# Mutating a minibinder against RNA 2',3'-cyclic phosphodiesterase

The target is RNA 2',3'-cyclic phosphodiesterase from Paracoccaceae.

Target sequence: MIRAFVAIPLPESVRSRLSVTQFLLPIARPVAPENFHLTLAFLGDQYEDRLEDLHHALERLRAPPFALEIGALGVFRGDRPRSVHATVRPEPALNHLQARIARAIDETGLRRDTRRFTPHVTLGRFGPEEGNAPALAKAMGEIGALSIPPFEVTEFALMRSLLRPDGAVHDALARYALRG

Starting binder: RSLRSSSGGPDYDRYWRAAHDRIAESGRFSVEAFEEADAEFESEFDEIEALVDFLRDNLPPDLFEEVFEAMQEASR

Co-folded model of the target and the binder:
Amino acid sequence: MIRAFVAIPLPESVRSRLSVTQFLLPIARPVAPENFHLTLAFLGDQYEDRLEDLHHALERLRAPPFALEIGALGVFRGDRPRSVHATVRPEPALNHLQARIARAIDETGLRRDTRRFTPHVTLGRFGPEEGNAPALAKAMGEIGALSIPPFEVTEFALMRSLLRPDGAVHDALARYALRG
Amino acid sequence: RSLRSSSGGPDYDRYWRAAHDRIAESGRFSVEAFEEADAEFESEFDEIEALVDFLRDNLPPDLFEEVFEAMQEASR
Repeated sequence: MIRAFVAIPLPESVRSRLSVTQFLLPIARPVAPENFHLTLAFLGDQYEDRLEDLHHALERLRAPPFALEIGALGVFRGDRPRSVHATVRPEPALNHLQARIARAIDETGLRRDTRRFTPHVTLGRFGPEEGNAPALAKAMGEIGALSIPPFEVTEFALMRSLLRPDGAVHDALARYALRG
Repeated sequence: RSLRSSSGGPDYDRYWRAAHDRIAESGRFSVEAFEEADAEFESEFDEIEALVDFLRDNLPPDLFEEVFEAMQEASR
């Protein structure tokens, strides 16, 4: 079985900007910068022949490229943050692409995470005793807007997450070009 | 975390239960501390990666290796 997800890979320039931002934050467990991504759908453990079915469906998906802009820093639980992320400025094309991918997954009969799509890039995590909400909020406020130039999304990928004792490794099983 | 949800993160409960059982059997890490940490992981698509990171950082290295092996076995 392969632990799989579908994601938009980030350009190296965006990864570098997020890595600098991550360094300025009081993060207990930083996400490795090579693992920064924008998840479109999480699949979990899947048989390879089932992923092959999905791969063929995703190859046929047609959607135009679009621009994305990373927004500000955020947390999902401001009172007891367990993670910190970069937000994504609203973009209808992103939501349309995600919906198309989710439909393709569902039509192939694969299970997926069905929680509400809230596009973000996770920068780091905190354990229960590692959180310092005032210090985190102060650092986030001092950074402010990230001032990362918009980038064009020209592809998405079917990704493997390999769990390792020293951290997860992500690699692309397949990439899919967006075409107008 | 003992909740199961068809709408939540896939497979998480199997990994969590495997880790929980080994931690409890060992007596070398607080089960309550592990259960409290679980509430944070529900906010992320990569819940299992977050769980592994937490365990690596908080368990004694030899206990982490046992727990990680049990989690890997649960995925098969």

Every structure and binding outcome here is a computed prediction, not a measurement.

## Ser7 to His

The binder's Ser7, in a loop, forms a backbone-to-backbone hydrogen bond with target Thr114. With histidine there, does the mutant still hold onto the target as well as before?

Yes, about as well, by prediction. His7 makes no lasting contact, so that bond seems dispensable. The starting binder remains the parent sequence.

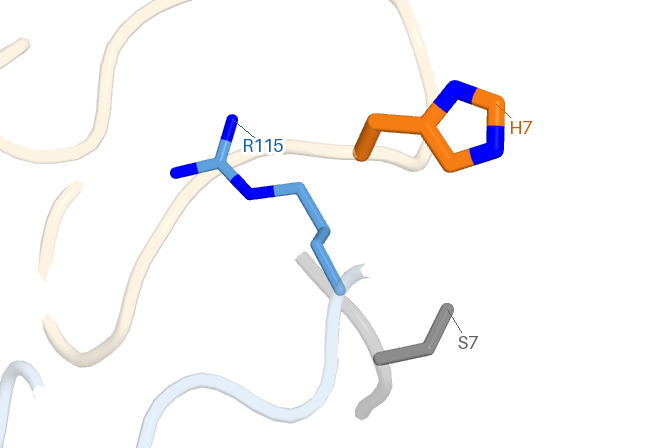
Ser7 to His near target Arg115, with the old binder overlaid on the new pose, the old side chain gray, the new one orange and the target blue. Each close-up shows one of several predicted models, with close polar atoms joined by dashes; the text counts only contacts that most of the models share.

## Glu40 to Pro and Phe45 to Glu

The binder's loop residue Glu40 rests against target Arg82, and its Phe45, in helix 3, against target Thr39, Phe42 and Asp113. Is binding diminished with proline and glutamate in their places?

No; predicted binding is enhanced, and this becomes the parent sequence. The binder shifts, Pro40 has no stable partner, and Glu45 hydrogen-bonds to target His37 and Thr39 while still touching Phe42. A carboxylate may suit these polar neighbors better than a ring, though neither mutation is tested alone.

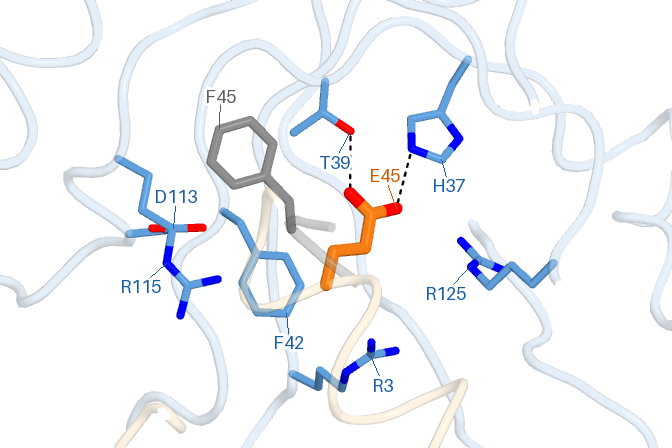
Phe45 to Glu among target His37, Thr39, Phe42 and Asp113.

## Asp11 to Lys and Arg56 to Leu

In binder helix 1, Asp11 forms a salt bridge with target Arg111 and bonds to the backbone of the like-charged Asp45. In helix 3, Arg56 bonds to the backbone of target Pro165 and touches Asp166. Is this mutant a stronger or weaker binder than the parent sequence?

Weaker, in the model. Lys11 keeps its bond to target Asp45 but loses Arg111, and Leu56 only grazes target Pro165. Those losses may outweigh any relief of charge repulsion.

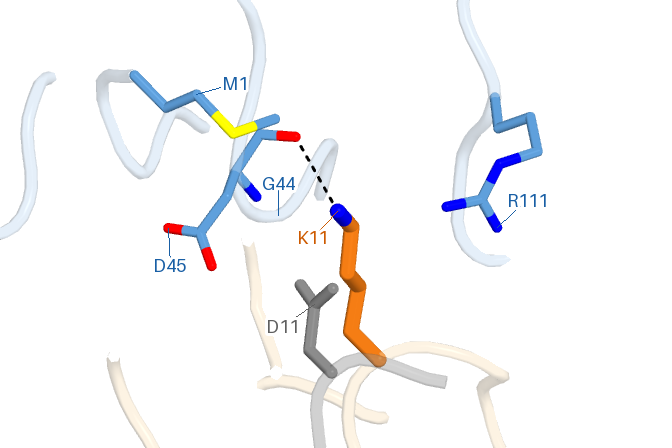
Asp11 to Lys beside target Asp45 and Arg111.

## Glu45 to Ala, Asp53 to Asn and Arg76 to Val

The binder's Glu45 bonds to target His37 and Thr39, its Asp53 in helix 3 touches target Arg29, and its terminal Arg76 brushes target Met1. Does this mutant hold on as well as before?

No, it is expected to hold less well, and it cannot be placed reliably on the target. Alanine cannot make glutamate's side-chain hydrogen bonds, a plausible cause, but the other mutations may contribute.

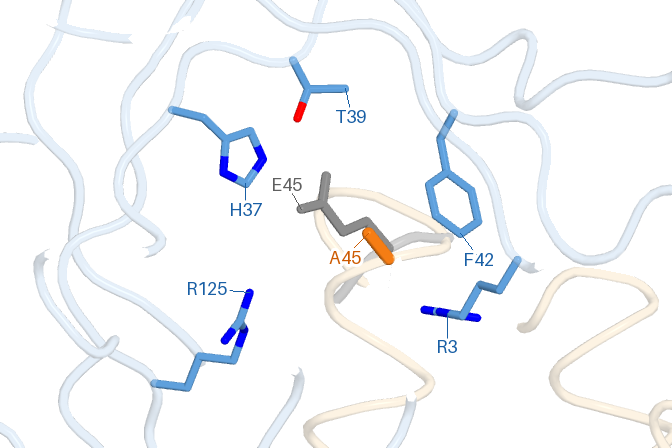
Glu45 to Ala with target His37, Thr39 and Phe42.

## Phe68 to Leu

Phe68, in binder helix 4, lies against target Leu163, Arg164 and Pro165. Is binding diminished with the smaller leucine?

No; computed binding is essentially undiminished. Leu68 meets the same residues, suggesting that this patch needs no aromatic ring. The parent sequence stays as it is.

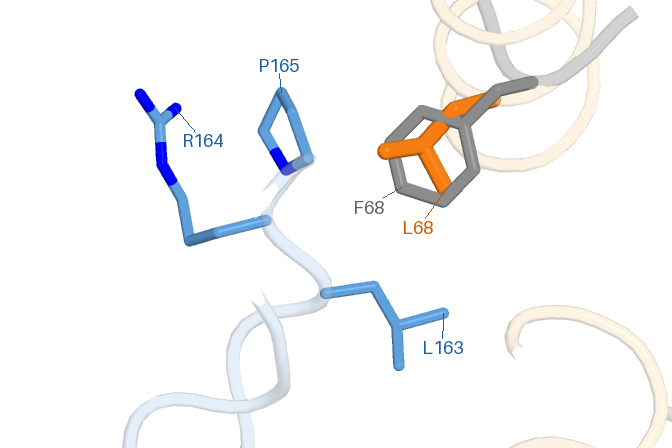
Phe68 to Leu against target Leu163, Arg164 and Pro165.

## Ala37 to Trp, Phe68 to Leu and Gln72 to Glu

The binder's loop residue Ala37 has no steady partner. In helix 4, Phe68 covers target Leu163 through Pro165, and Gln72 bonds to the backbone of target Leu163. Is this mutant stronger or weaker?

Much stronger, by prediction, and all three mutations enter the parent sequence. Trp37 reaches target Pro128, Leu68 keeps the same patch, and Glu72 adds a salt bridge to target Arg3. Since Leu68 alone makes little difference, the gain probably involves the large ring, the new charge pair or both.

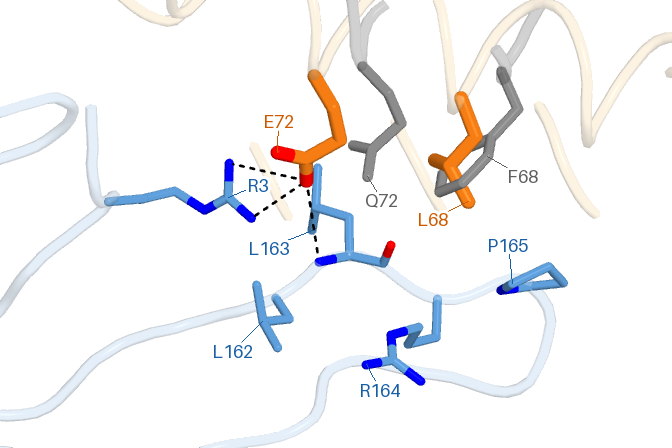
Phe68 to Leu and Gln72 to Glu near target Arg3, Leu163 and Pro165.

## Glu42 to Thr and Glu44 to Asp

The binder's loop residue Glu42 leans on target Phe76. Its Glu44, in helix 3, touches target Phe42 and Asp113 and pairs with Arg111. Does the mutant hold on as well with these shorter side chains?

No, its modelled grip is weaker. Thr42 merely skims target Arg115, while Asp44 trades target Arg111 for Arg115 and sits near the negative Asp113. Lost packing or charge repulsion could be responsible.

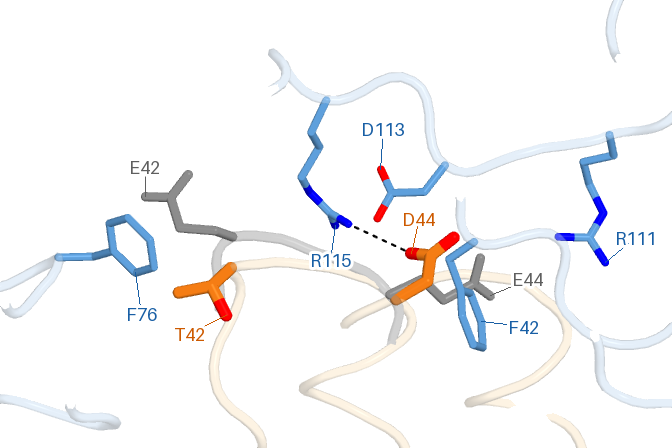
Glu44 to Asp and Glu42 to Thr with target Phe76, Arg111, Asp113 and Arg115.

## Met71 to Ile

Met71, in binder helix 4, only just reaches target Leu163. Is binding diminished with isoleucine?

No; it is predicted to be enhanced, and Ile71 joins the parent sequence. Its contact is just as faint. Elsewhere, binder Tyr15 settles against target Asp45, while binder Ile48 leaves target Leu163. These contacts do not clearly explain the gain.

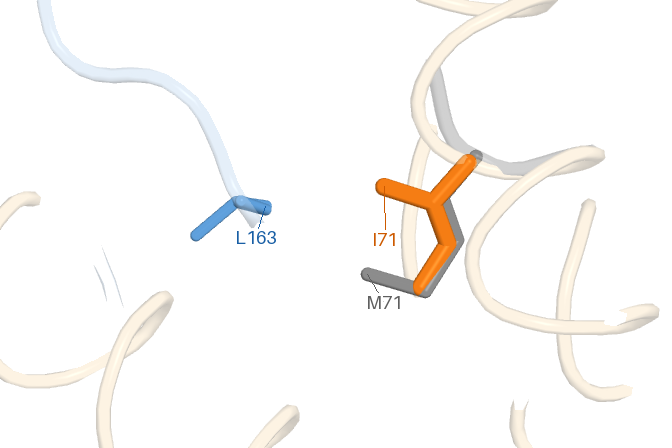
Met71 to Ile near target Leu163.

## Asp46 to His, Arg56 to Gln and Ser75 to Arg

In binder helix 3, Asp46 lightly touches target His120, Thr122 and Arg125, and Arg56 bonds to target Pro165. Ser75, in helix 4, brushes target Met1, Arg3 and Asp45. Is this mutant a stronger or weaker binder?

Far weaker, as computed, despite new contacts. His46 bonds to target His120, Gln56 switches to target Arg29, and Arg75 pairs with target Asp45 but approaches the positive Arg3. Binder Leu68 and Glu72 both lose packing against target Leu163, so helix 4 may sit less snugly.

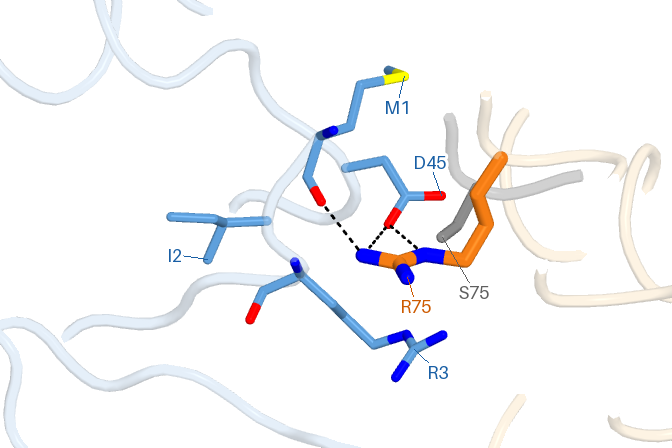
Ser75 to Arg among target Met1, Arg3 and Asp45.

## Ser7 to Val, Ile48 to Arg and Arg56 to Gly

The binder's Ser7 now grazes target Arg115. In helix 3, Ile48 rests on target Phe42 and Arg56 bonds to target Pro165. Does this mutant still hold on as well?

No, it is predicted to hold far less well, and no dependable binding position emerges. Arg48 puts a charge where there was hydrophobic packing, and glycine tends to loosen helices; either could matter.

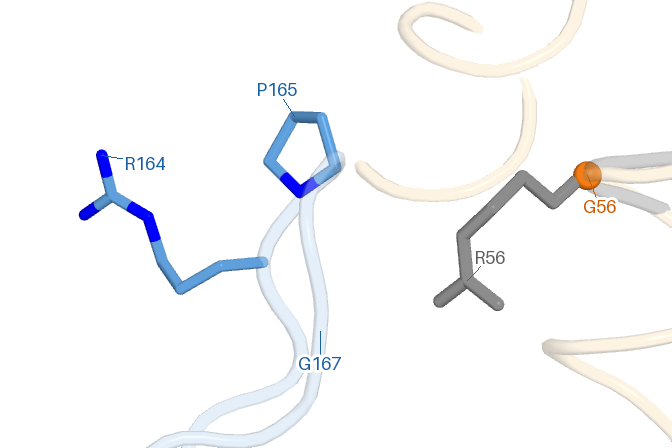
Arg56 to Gly near target Arg164 and Pro165, with the mutant overlaid on the parent's pose.

## Glu42 to Lys and Asp57 to Asn

The binder's Glu42 touches target Phe76, and its Asp57, in helix 3, forms a salt bridge with target Arg29. Is binding diminished when both acids are replaced?

Yes, predicted binding is greatly diminished, and the binder's placement is uncertain. Removing two negative charges and adding a positive one probably suits this arginine-rich surface poorly.

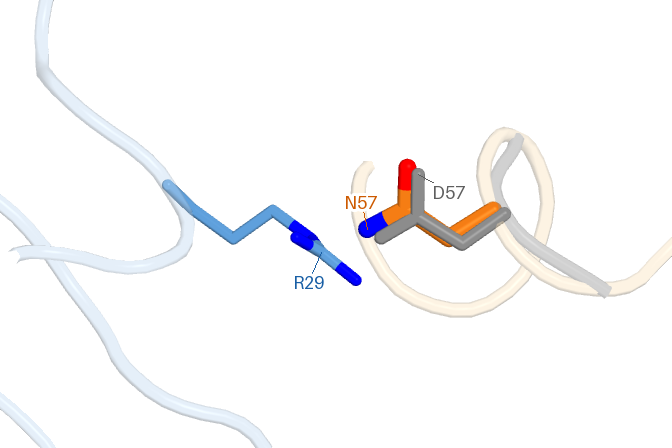
Asp57 to Asn beside target Arg29, with the mutant overlaid on the parent's pose.

## Phe41 to Tyr and Glu49 to Met

The binder's loop residue Phe41 lies against target Arg82 and Arg125, and its Glu49, in helix 3, also touches that Arg125. Is this mutant stronger or weaker?

Neither; it is modelled about on par with the parent sequence, which is kept. Tyr41 loses the ring's packing and binder Trp37 leaves target Pro128, while Met49 gains target Leu163. The changes may roughly cancel.

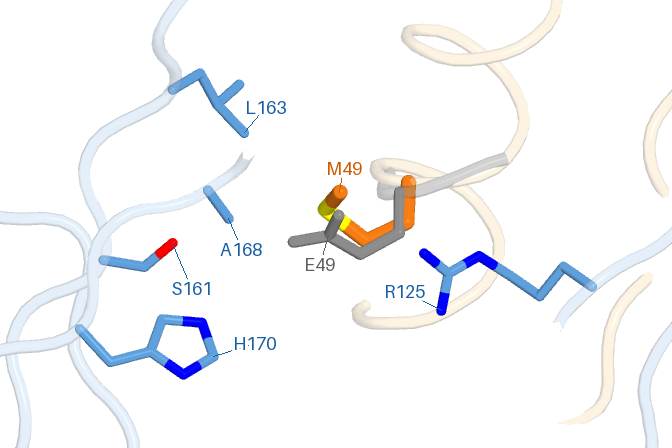
Glu49 to Met near target Arg125, Leu163 and His170.

## Glu44 to Arg, Leu68 to Met and Arg76 to Met

The binder's Glu44 contacts target Phe42 and Asp113, its Leu68 covers target Leu163 through Pro165, and its Arg76 skims target Met1. Does this mutant keep its hold?

No, its computed hold is far weaker. Arg44 lies near the like-charged target Arg115, Met68 retains only target Leu163, and Met76 makes little contact. Repulsion and lost packing are both plausible causes.

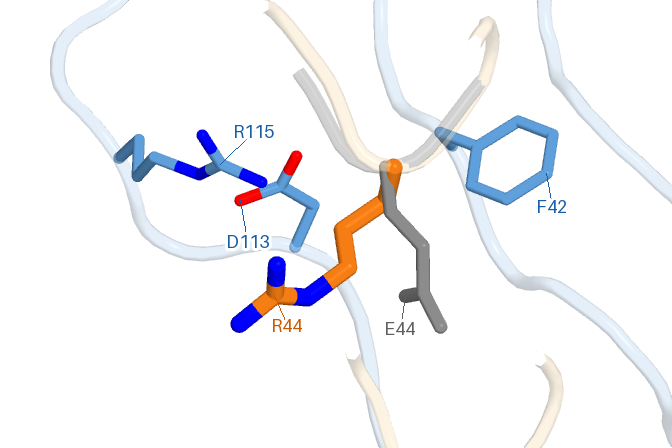
Glu44 to Arg with target Phe42, Asp113 and Arg115.

## Asp53 to Glu

Asp53, in binder helix 3, rests against target Arg29. Is binding diminished when this acid grows by one carbon?

No; the model finds it enhanced, and Glu53 enters the parent sequence. It still touches target Arg29 and adds a salt bridge to Arg125, while binder Ile48 regains target Leu163. With charge unchanged, the extra reach is the likely advantage.

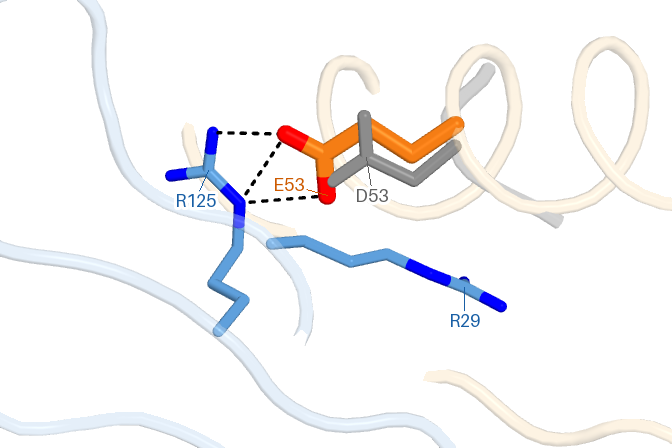
Asp53 to Glu with target Arg29 and Arg125.

## Phe41 to Glu, Glu44 to Trp and Ser75 to Lys

The binder's Phe41 lies against target Arg82 and Arg125, its Glu44 pairs with target Arg111, and its Ser75 brushes target Met1, Arg3 and Asp45. Is this mutant stronger or weaker?

Weaker, by prediction, so it is set aside. Glu41 hardly meets the target, Trp44 spreads over target Phe42 and Arg111 through Asp113 without a salt bridge, and Lys75 pairs with target Asp45. The new contacts apparently cannot repay those lost.

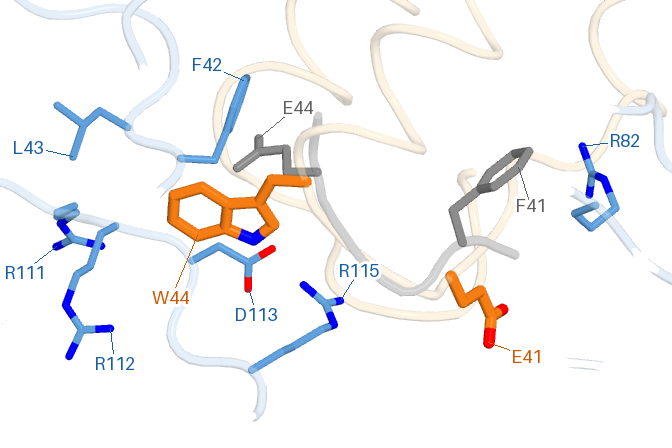
Glu44 to Trp and Phe41 to Glu among target Phe42, Arg82, Arg111 and Arg115.

## What the target wants from a binder

The best design is the Asp53 to Glu mutant, which also carries Trp37, Pro40, Glu45, Leu68, Ile71 and Glu72. It is predicted to bind far better than the starting binder, with a confidently modelled interface.

Final binder: RSLRSSSGGPDYDRYWRAAHDRIAESGRFSVEAFEEWDAPFESEEDEIEALVEFLRDNLPPDLFEEVLEAIEEASR

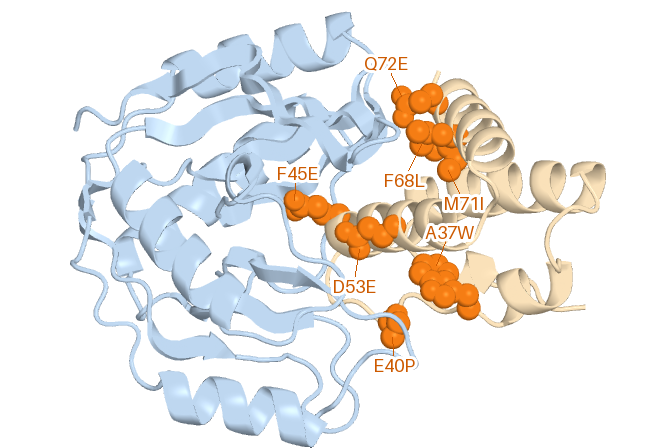
The final complex, with the target pale blue, the binder pale orange and the mutated side chains as orange spheres.

The predictions favor an acidic binder face that meets the target's arginines: Asp11 and Glu44 for target Arg111, Asp38 for Arg82, Glu47 for Arg115, Asp57 for Arg29, Glu72 for Arg3, and Asp46, Glu49 and Glu53 for Arg125. At binder position 53, glutamate is favored over the shorter aspartate. Binder Glu45 supplies hydrogen bonds to target His37 and Thr39, while binder Arg14 and Tyr15 engage target Asp45.

They also favor hydrophobic packing among these charges: binder Trp37 on target Pro128, Ile48 on target Phe42 and Leu163, and leucine or phenylalanine at binder position 68 on target Leu163 through Pro165. Isoleucine is preferred to methionine at binder position 71, for reasons that remain unclear.

The predictions argue against stripping acids from this face or adding positive charge near the target's arginines, although binder position 49 appears to tolerate methionine. Every mutant replacing binder Glu44 or Arg56 fares worse, but each carries other mutations, so keeping those two is a precaution rather than a proven need.